User: How can a binder grip a site that mixes charged side chains with exposed hydrophobic ones? The target is the ferric uptake regulation protein of Endozoicomonas montiporae, and the design is a 92-residue minibinder.

Target sequence: MSSHKLKEAGLKVTLPRVKVLEAMESLVGSHVSAEDVYKLLLENKTDIGLATIYRILNQFEEVGILTRHNFDGAVARFELKSSNHHDHMICTNSGEIIEFTDPIIEARQKEIAREKGYELLGHSLVLHVKRTGSPA

Starting binder: MGKEIIFEDKEGNELRVALDRDKDEGIYDLVFAFRKKGEKEYVVIGMDSFSDENPEEELKKVLEKHKKNPEIRKHFKEVYKALKKAIKEFSQ

Predicted structure:
């Protein structure tokens, strides 16, 4: 329930926050910009302006409801934060985004931080790829 | 309902300015976004929020802060006039 998730994150429950969260929940599996959210809300005749949507998305990222990505450009894209971590590949010629998780990479990243006297608190890994001449 | 205005420079670059009133928070939200000619998407180059209790005075302070960005400065007088008009419209 959207209001429960907002309260757990320490955010005041407001109609704009509920509507933006519902929009993100309807777009599960997608990496969306603030303008994508704005267009969806406009289609549903929801009266929330673009500037407020930007603020709310940034707040949601700050409190851990969303994950922010800058895959192949300056435009931020958001998705609901998953309990299951995943990394991303972006195909440079198609723009396709492929999600993956590799336990060996995950373990190695933690080990590198530990070897240098640090605890790994998070990471962001994006692989820029192109299709080979013959898809696997 | 928010207000948005697009300004274009001589090179075809665009400054989008969006202003919204968030009555639940008692503020206005303001975003400046830029799109270079030939690009598809706007990139945020400035964001701010200010109190809706004395909004024209607050707007003046906010705009002076963002005037340092040359893409905003190019359109400063027009932006200021348009945002003052938008604030008055939100008051009706």
């Amino acid at each position: 329930m959207s209001s429960h998730k907002l309260k757990e994150a320490g955010l005041k429950v407001t109609l704009p926050r509920v509507k933006v969260l519902e929009a993100m929940e309807s777009l599960v599996g997608s990496h969306v910009s603030a303008e994508d959210v704005y267009k969806l809300l406009l289609e549903n005749k929801t009266d929330i302006g673009l500037a407020t949507i930007y603020r709310i998305l940034n707040q949601f990222e700050e409190v851990g409801i969303l994950t922010r990505h800058n895959f192949d450009g300056a435009v931020a894209r958001f998705e609901l934060k998953s309990s299951n971590h995943h990394d991303h590949m972006i195909c440079t010629n198609s723009g396709e985004i492929i999600e993956f998780t590799d336990p060996i990479i995950e373990a190695r990243q933690k080990e590198i931080a530990r070897e240098k006297g640090y605890e790994l608190l998070g990471h962001s890994l994006v692989l820029h790829v192109k299709r080979t001449g013959s898809p696997a | 309902m928010g207000k948005e205005i697009i300004f274009e420079d001589k090179e075809g670059n665009e400054l989008r300015v969006a202003l919204d009133r968030d009555k639940d928070e008692g503020i206005y939200d303001l975003v400046f976004a830029f799109r270079k000619k030939g690009e598809k998407e706007y990139v945020v180059i400035g964001m701010d929020s200010f109190s809706d209790e004395n909004p024209e005075e607050e707007l003046k302070k906010v705009l002076e802060k963002h005037k340092k960005n040359p893409e905003i400065r190019k359109h400063f007088k027009e932006v200021y006039k348009a945002l003052k008009k938008a604030i008055k419209e939100f008051s009706q």

Reply: It has to pair charges and cover nonpolar surface without stranding polar groups away from water. This design meets the site with β-strands and loops. Every structure and binding effect discussed here is computed, not measured.

User: In the first round, does G2P/L30V tighten or loosen the complex?

Reply: Neither; predicted binding is about the same, so the starting design stays. Proline rests against target Y38 and G49, where glycine only grazed D47 and G49, but binder E4 loses its hydrogen bond and packing with Y38, perhaps cancelling the gain. Position 30 still just brushes target A51.

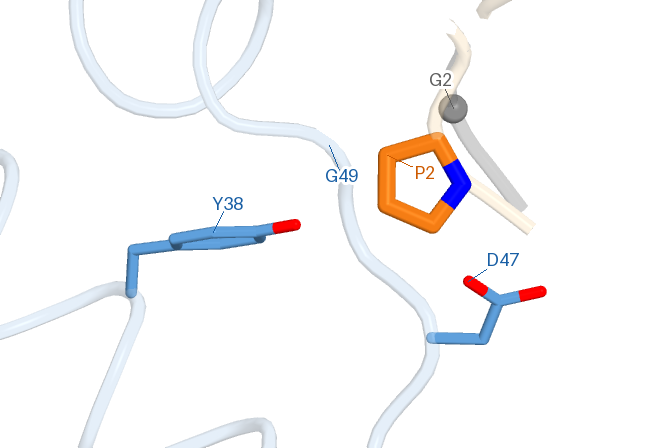
G2P beside target Y38, D47 and G49, with the old side chain gray, the new one orange and target residues blue. Dashes in these pictures mark polar contacts in a single prediction; the description keeps to bonds found in a majority of the models.

User: What does R16K/D24S/V43I do to affinity?

Reply: Predicted affinity increases, making this the best design so far. K16 keeps the salt bridge to target E35 but gives up contact with L50. S24 retains the backbone hydrogen bond to target K12 and contact with T14, and I43 still meets target A74. Binder D22 gains packing against target T52. No single replacement can take the credit.

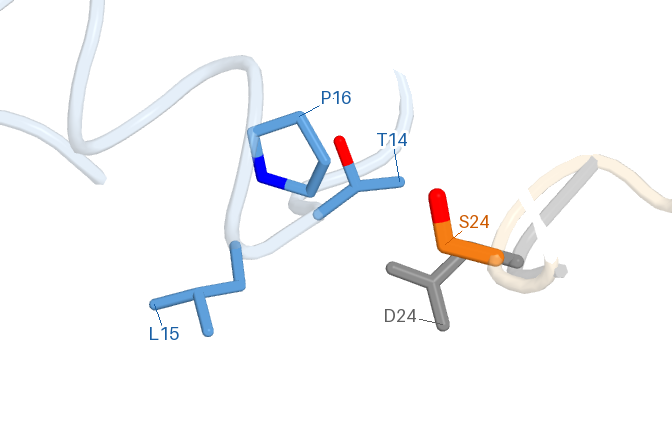
D24S near target T14, L15 and P16.

User: Is K16V affinity-enhancing, affinity-reducing or neutral?

Reply: Neutral in the model, so K16 stays. Valine loses the salt bridge to target E35 and finds no lasting partner, suggesting that this charge pair contributes little.

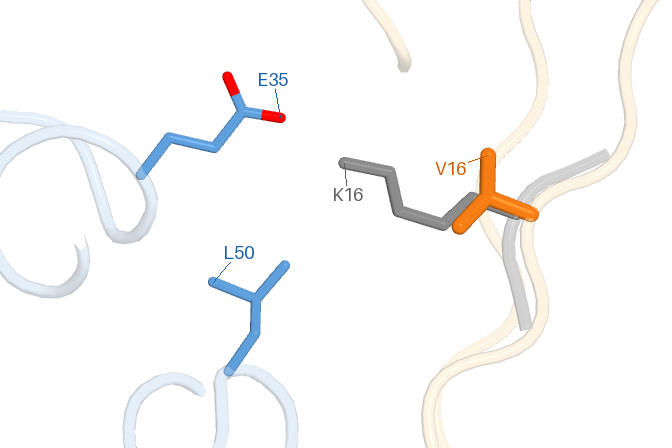
K16V with target E35 and L50.

User: How does D20L/L30M/E41W affect the bound state?

Reply: It is predicted to be greatly destabilised, and the set is dropped. No reliable binding arrangement emerges, so the new contacts are unknown. Leucine cannot reproduce D20's hydrogen bonds to the backbone of target L50 and A51, nor tryptophan E41's salt bridge to target R77. Added bulk may also matter, though L30 hardly reached the target.

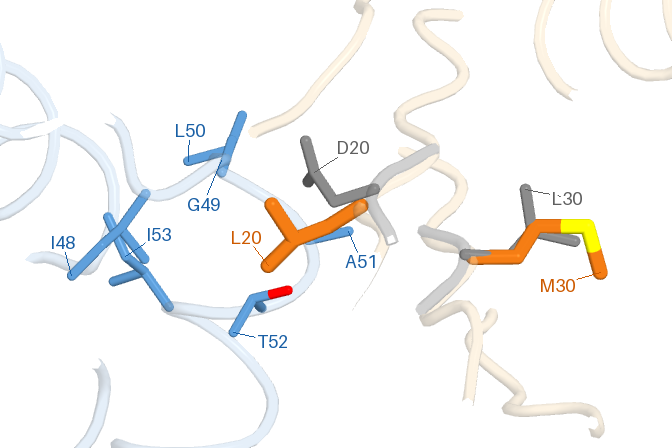
D20L/L30M laid onto the earlier pose, along target I48 to I53.

User: Does E25D tighten or loosen the complex?

Reply: It loosens the modelled complex, so E25 stays. Glutamate in this loop pairs with target R17, while aspartate pairs with both R17 and R55. The contacts don't explain the decline, though R55 already has acidic partners in binder D22 and D29.

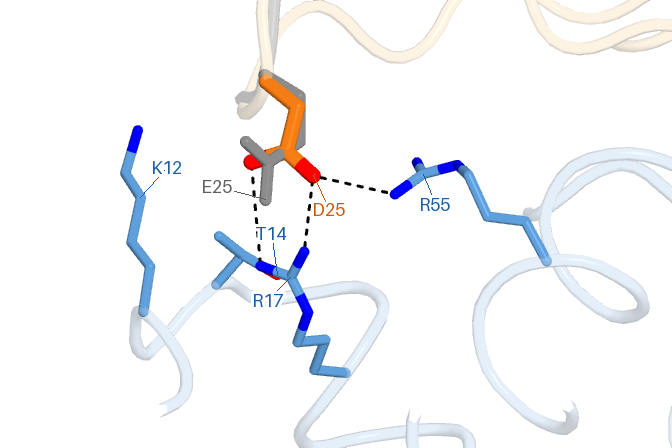
E25D among target K12, T14, R17 and R55.

User: Evaluate the effect of D22R/E25V/I43L on affinity.

Reply: Predicted affinity falls sharply, with no dependable pose, and the variant is discarded. D22 and E25 formed salt bridges with target R55 and R17. Removing both acids and adding a positive charge there is a plausible cause, though the change at 43, beside target A74, isn't separated out.

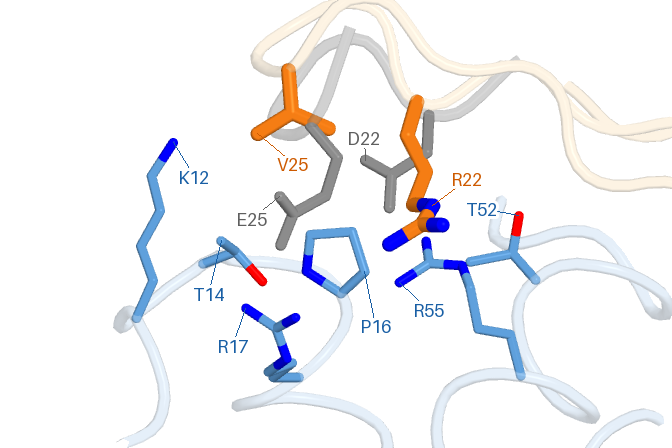
D22R/E25V superimposed on the earlier pose, near target R17, T52 and R55.

User: How would you classify V31F?

Reply: Affinity-reducing, by prediction, so V31 remains. Valine on the third strand sits against target A51 and Y54. Phenylalanine keeps both and reaches L50 too, but the ring may be too bulky for the sheet to settle against the target helix.

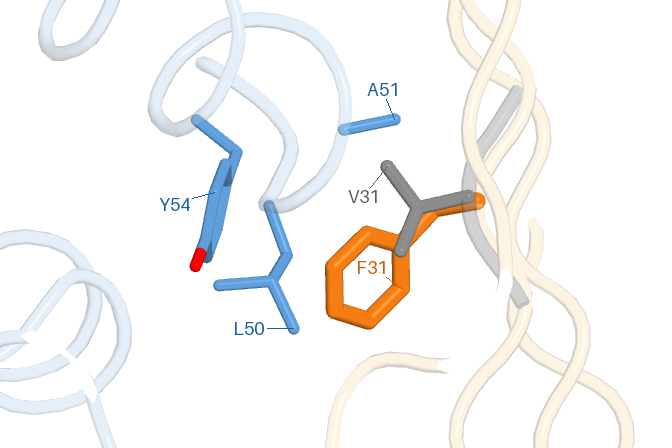
V31F against target L50, A51 and Y54.

User: What is the impact of S24L on the bound state?

Reply: The computed bound state is destabilised, and serine stays. Leucine loses the backbone hydrogen bond to target K12 and the contact with T14, while binder D22 loses its packing against target T52. Losing a backbone bond suggests that the loop itself shifts.

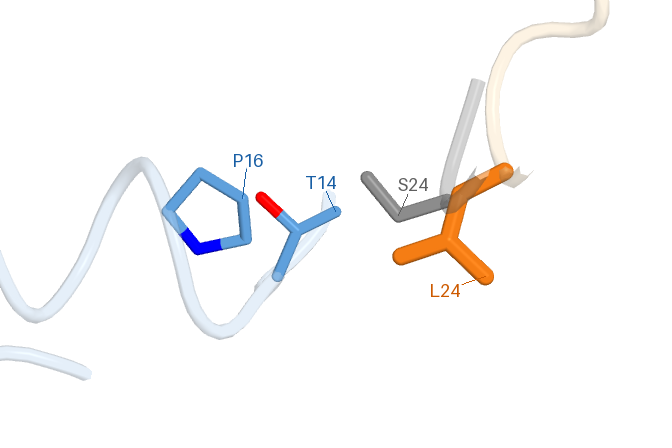
S24L near target T14 and P16.

User: Is the complex tighter or looser with S24Y/V31T?

Reply: Much looser in the model, so neither is kept. Tyrosine spreads over target T14, L15 and P16 but lacks serine's backbone bond to K12. Threonine keeps valine's contacts with target A51 and Y54, yet brings a hydroxyl into a largely nonpolar spot. Either could be costly.

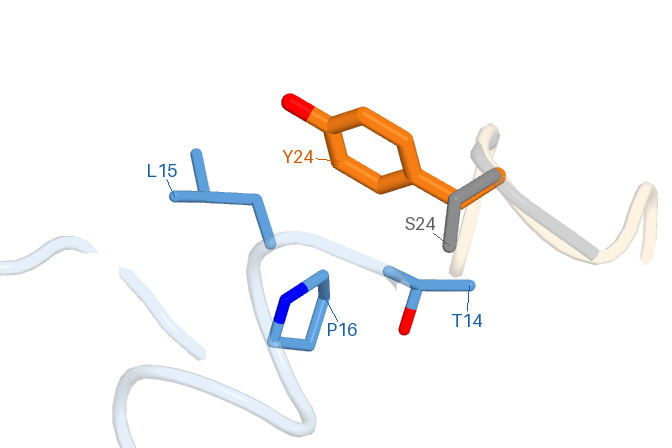
S24Y alongside target T14, L15 and P16.

User: How does affinity respond to D22E/S49M?

Reply: It is predicted to decrease, and the pair is dropped. D22 lay against target T52 and paired with R55; the longer glutamate only skims these and P16. Binder E25 picks up a bridge to R55, apparently without compensating. Position 49 hardly touches that arginine before or after.

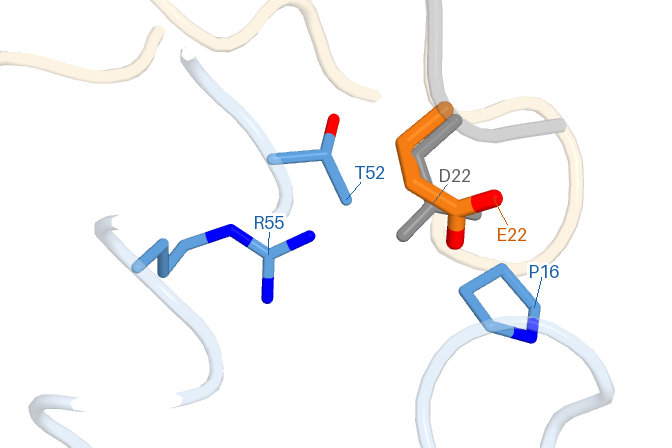
D22E with target P16, T52 and R55.

User: Classify A18V/V31E.

Reply: Strongly affinity-reducing in the prediction, with no trustworthy placement, so it is set aside. A18 covered target L50, and V31 covered A51 and Y54. Burying a carboxylate there would probably be expensive, and a branched residue at 18 might add crowding.

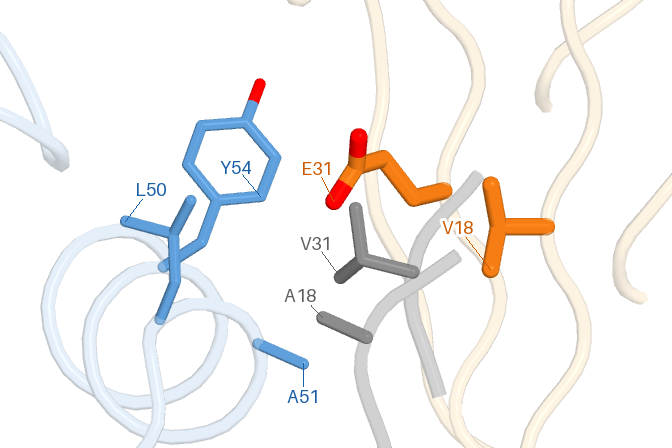
A18V/V31E laid onto the earlier pose, facing target L50, A51 and Y54.

User: How would you characterise the bound state with D20A/I43L?

Reply: It is stabilised in the model, and this becomes the best design so far. Alanine still touches target G49 but gives up aspartate's hydrogen bonds to the L50 and A51 backbone. L43 keeps the contact with target A74. Binder M1 gains a backbone-to-backbone hydrogen bond with target D47, and binder E4 now meets target L50. A small, uncharged residue may allow closer seating, but the two replacements aren't separated.

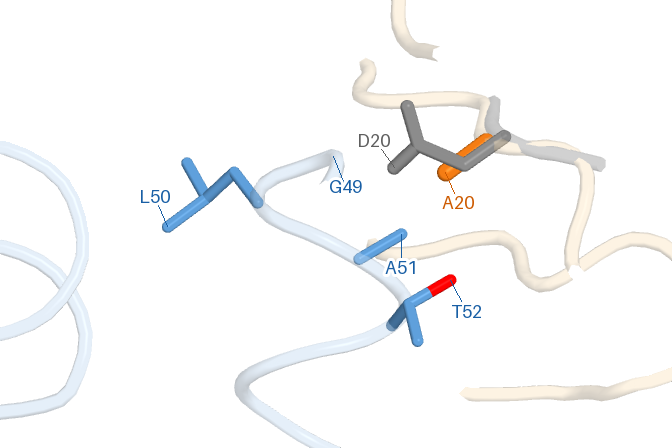
D20A beside target G49, L50, A51 and T52.

User: Does I6R/S24D tighten or loosen the complex?

Reply: It loosens the predicted complex and isn't carried forward. Position 6 has no persistent target contact either way, and aspartate keeps serine's interactions with target K12 and T14. The contacts leave this result unexplained.

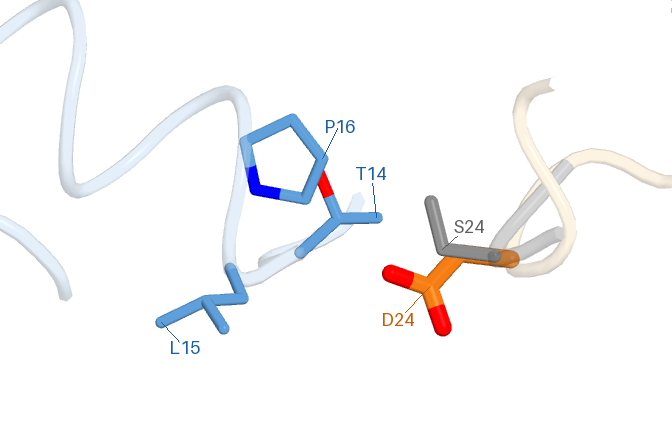
S24D near target T14, L15 and P16.

User: Evaluate D22L/E25Q/I27K for affinity.

Reply: Computed affinity drops steeply, no clear pose emerges, and all three are discarded. The acids that paired with target R55 and R17 disappear, while lysine replaces an isoleucine that leaned on R55. Lost attraction and new repulsion probably combine.

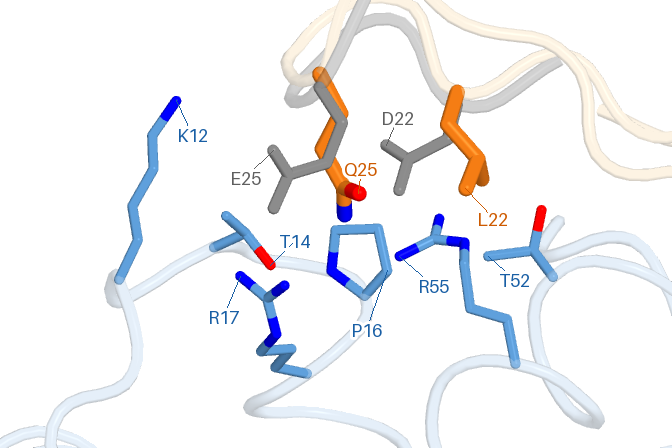
D22L/E25Q overlaid on the earlier pose, near target R17, T52 and R55.

User: Is S24R/V44A enhancing, reducing or neutral?

Reply: Strongly reducing for predicted affinity, so neither stays. The binder can't be placed with confidence. Arginine may be repelled by target K12, which bonded to serine's backbone, and alanine offers less surface than valine to target Y54.

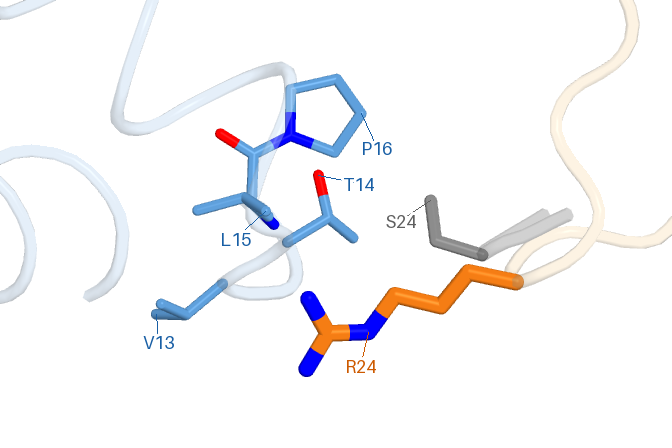
S24R laid onto the earlier pose, along target V13 to P16.

User: What does A20N do to the bound state?

Reply: It greatly destabilises the modelled state, so alanine stays. Asparagine keeps target G49, adds A51 and hydrogen-bonds to the backbone of L50, A51 and T52, yet binder E4 loses target L50. Those bonds may not repay the cost of dehydrating and accommodating a larger polar group.

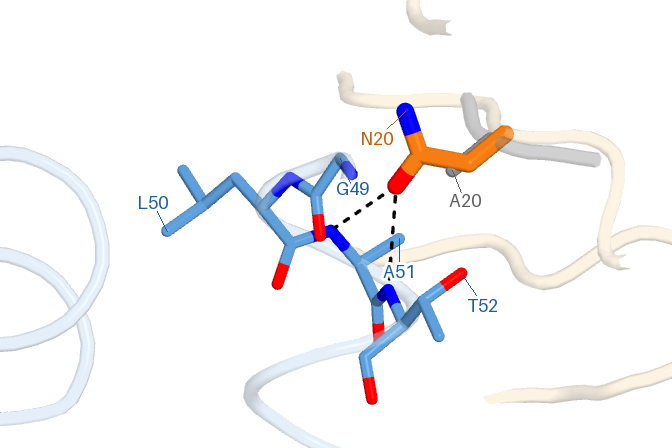
A20N beside target G49, L50, A51 and T52.

User: Does G2S make the complex tighter or looser?

Reply: Neither, by prediction, and glycine remains. Serine adds a faint touch on target Y38 to those on D47 and G49, while binder M1 loses its backbone-to-backbone bond with D47 at no evident cost.

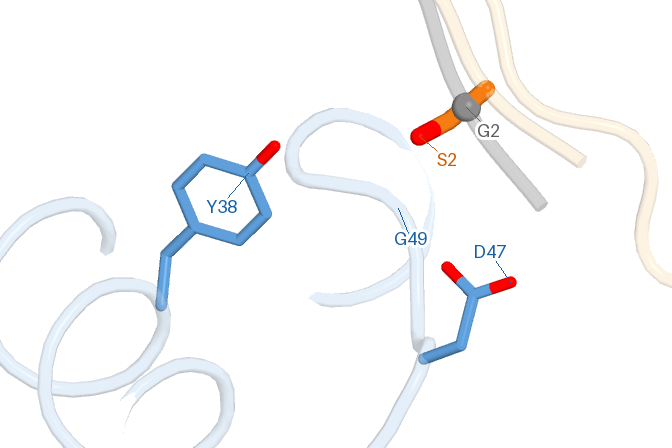
G2S with target Y38, D47 and G49.

User: What is the effect of V44P on affinity?

Reply: Predicted affinity increases, giving a new best design so far. Both residues lie against target Y54 from the fourth strand, so the contacts alone don't explain it. Proline's ring may fit the tyrosine better, or hold the backbone in a suitable shape.

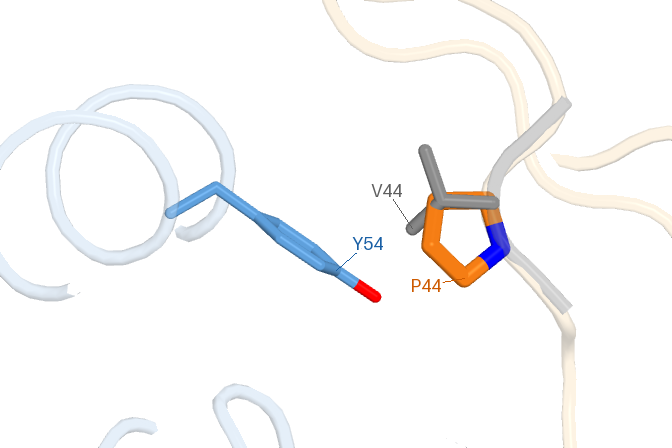
V44P against target Y54.

User: How would you classify S24E?

Reply: Neutral for computed affinity, so serine stays. Glutamate preserves the backbone bond to target K12 and the contact with T14, and adds a hydrogen bond to the L15 backbone that brings no apparent benefit.

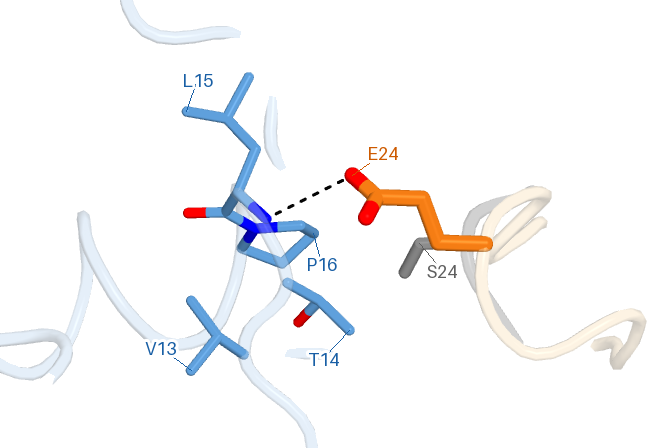
S24E along target V13, T14, L15 and P16.

User: Which design is best overall?

Reply: The one carrying R16K/D20A/D24S/V43L/V44P, which is predicted to bind far better than the start. Its interface is confidently modelled, with binder L43 now against target V75.

Final binder: MGKEIIFEDKEGNELKVALARDKSEGIYDLVFAFRKKGEKEYLPIGMDSFSDENPEEELKKVLEKHKKNPEIRKHFKEVYKALKKAIKEFSQ

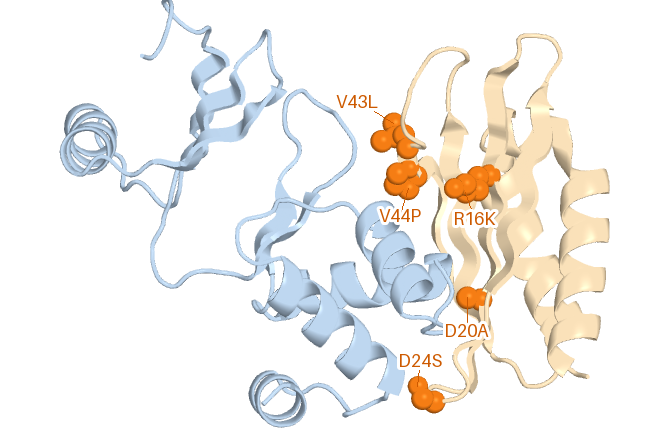
The whole final complex, with the target pale blue, the binder pale orange and side chains that differ from the start as orange spheres.

User: What does this target want from a binder?

Reply: The predictions favor compact, nonpolar residues over target G49, L50, A51 and Y54: alanine at binder positions 18 and 20, valine at 31 and proline at 44, with M47 alongside. Around these, they favor keeping acids opposite the target's arginines: binder D22 and D29 at R55, E25 at R17 and E41 at R77. Length matters at 25 and possibly 22, although D29 is untested and 18, 22 and 41 change only in combinations.

At binder position 24, serine or glutamate suits the model, each preserving the backbone bond to target K12, while positions 2 and 16 appear tolerant. The predictions disfavor an aromatic ring at 31, asparagine at 20, leucine at 24, and combinations that remove acids or add positive charge near the basic patch. Extra contacts alone do not reliably improve predicted binding.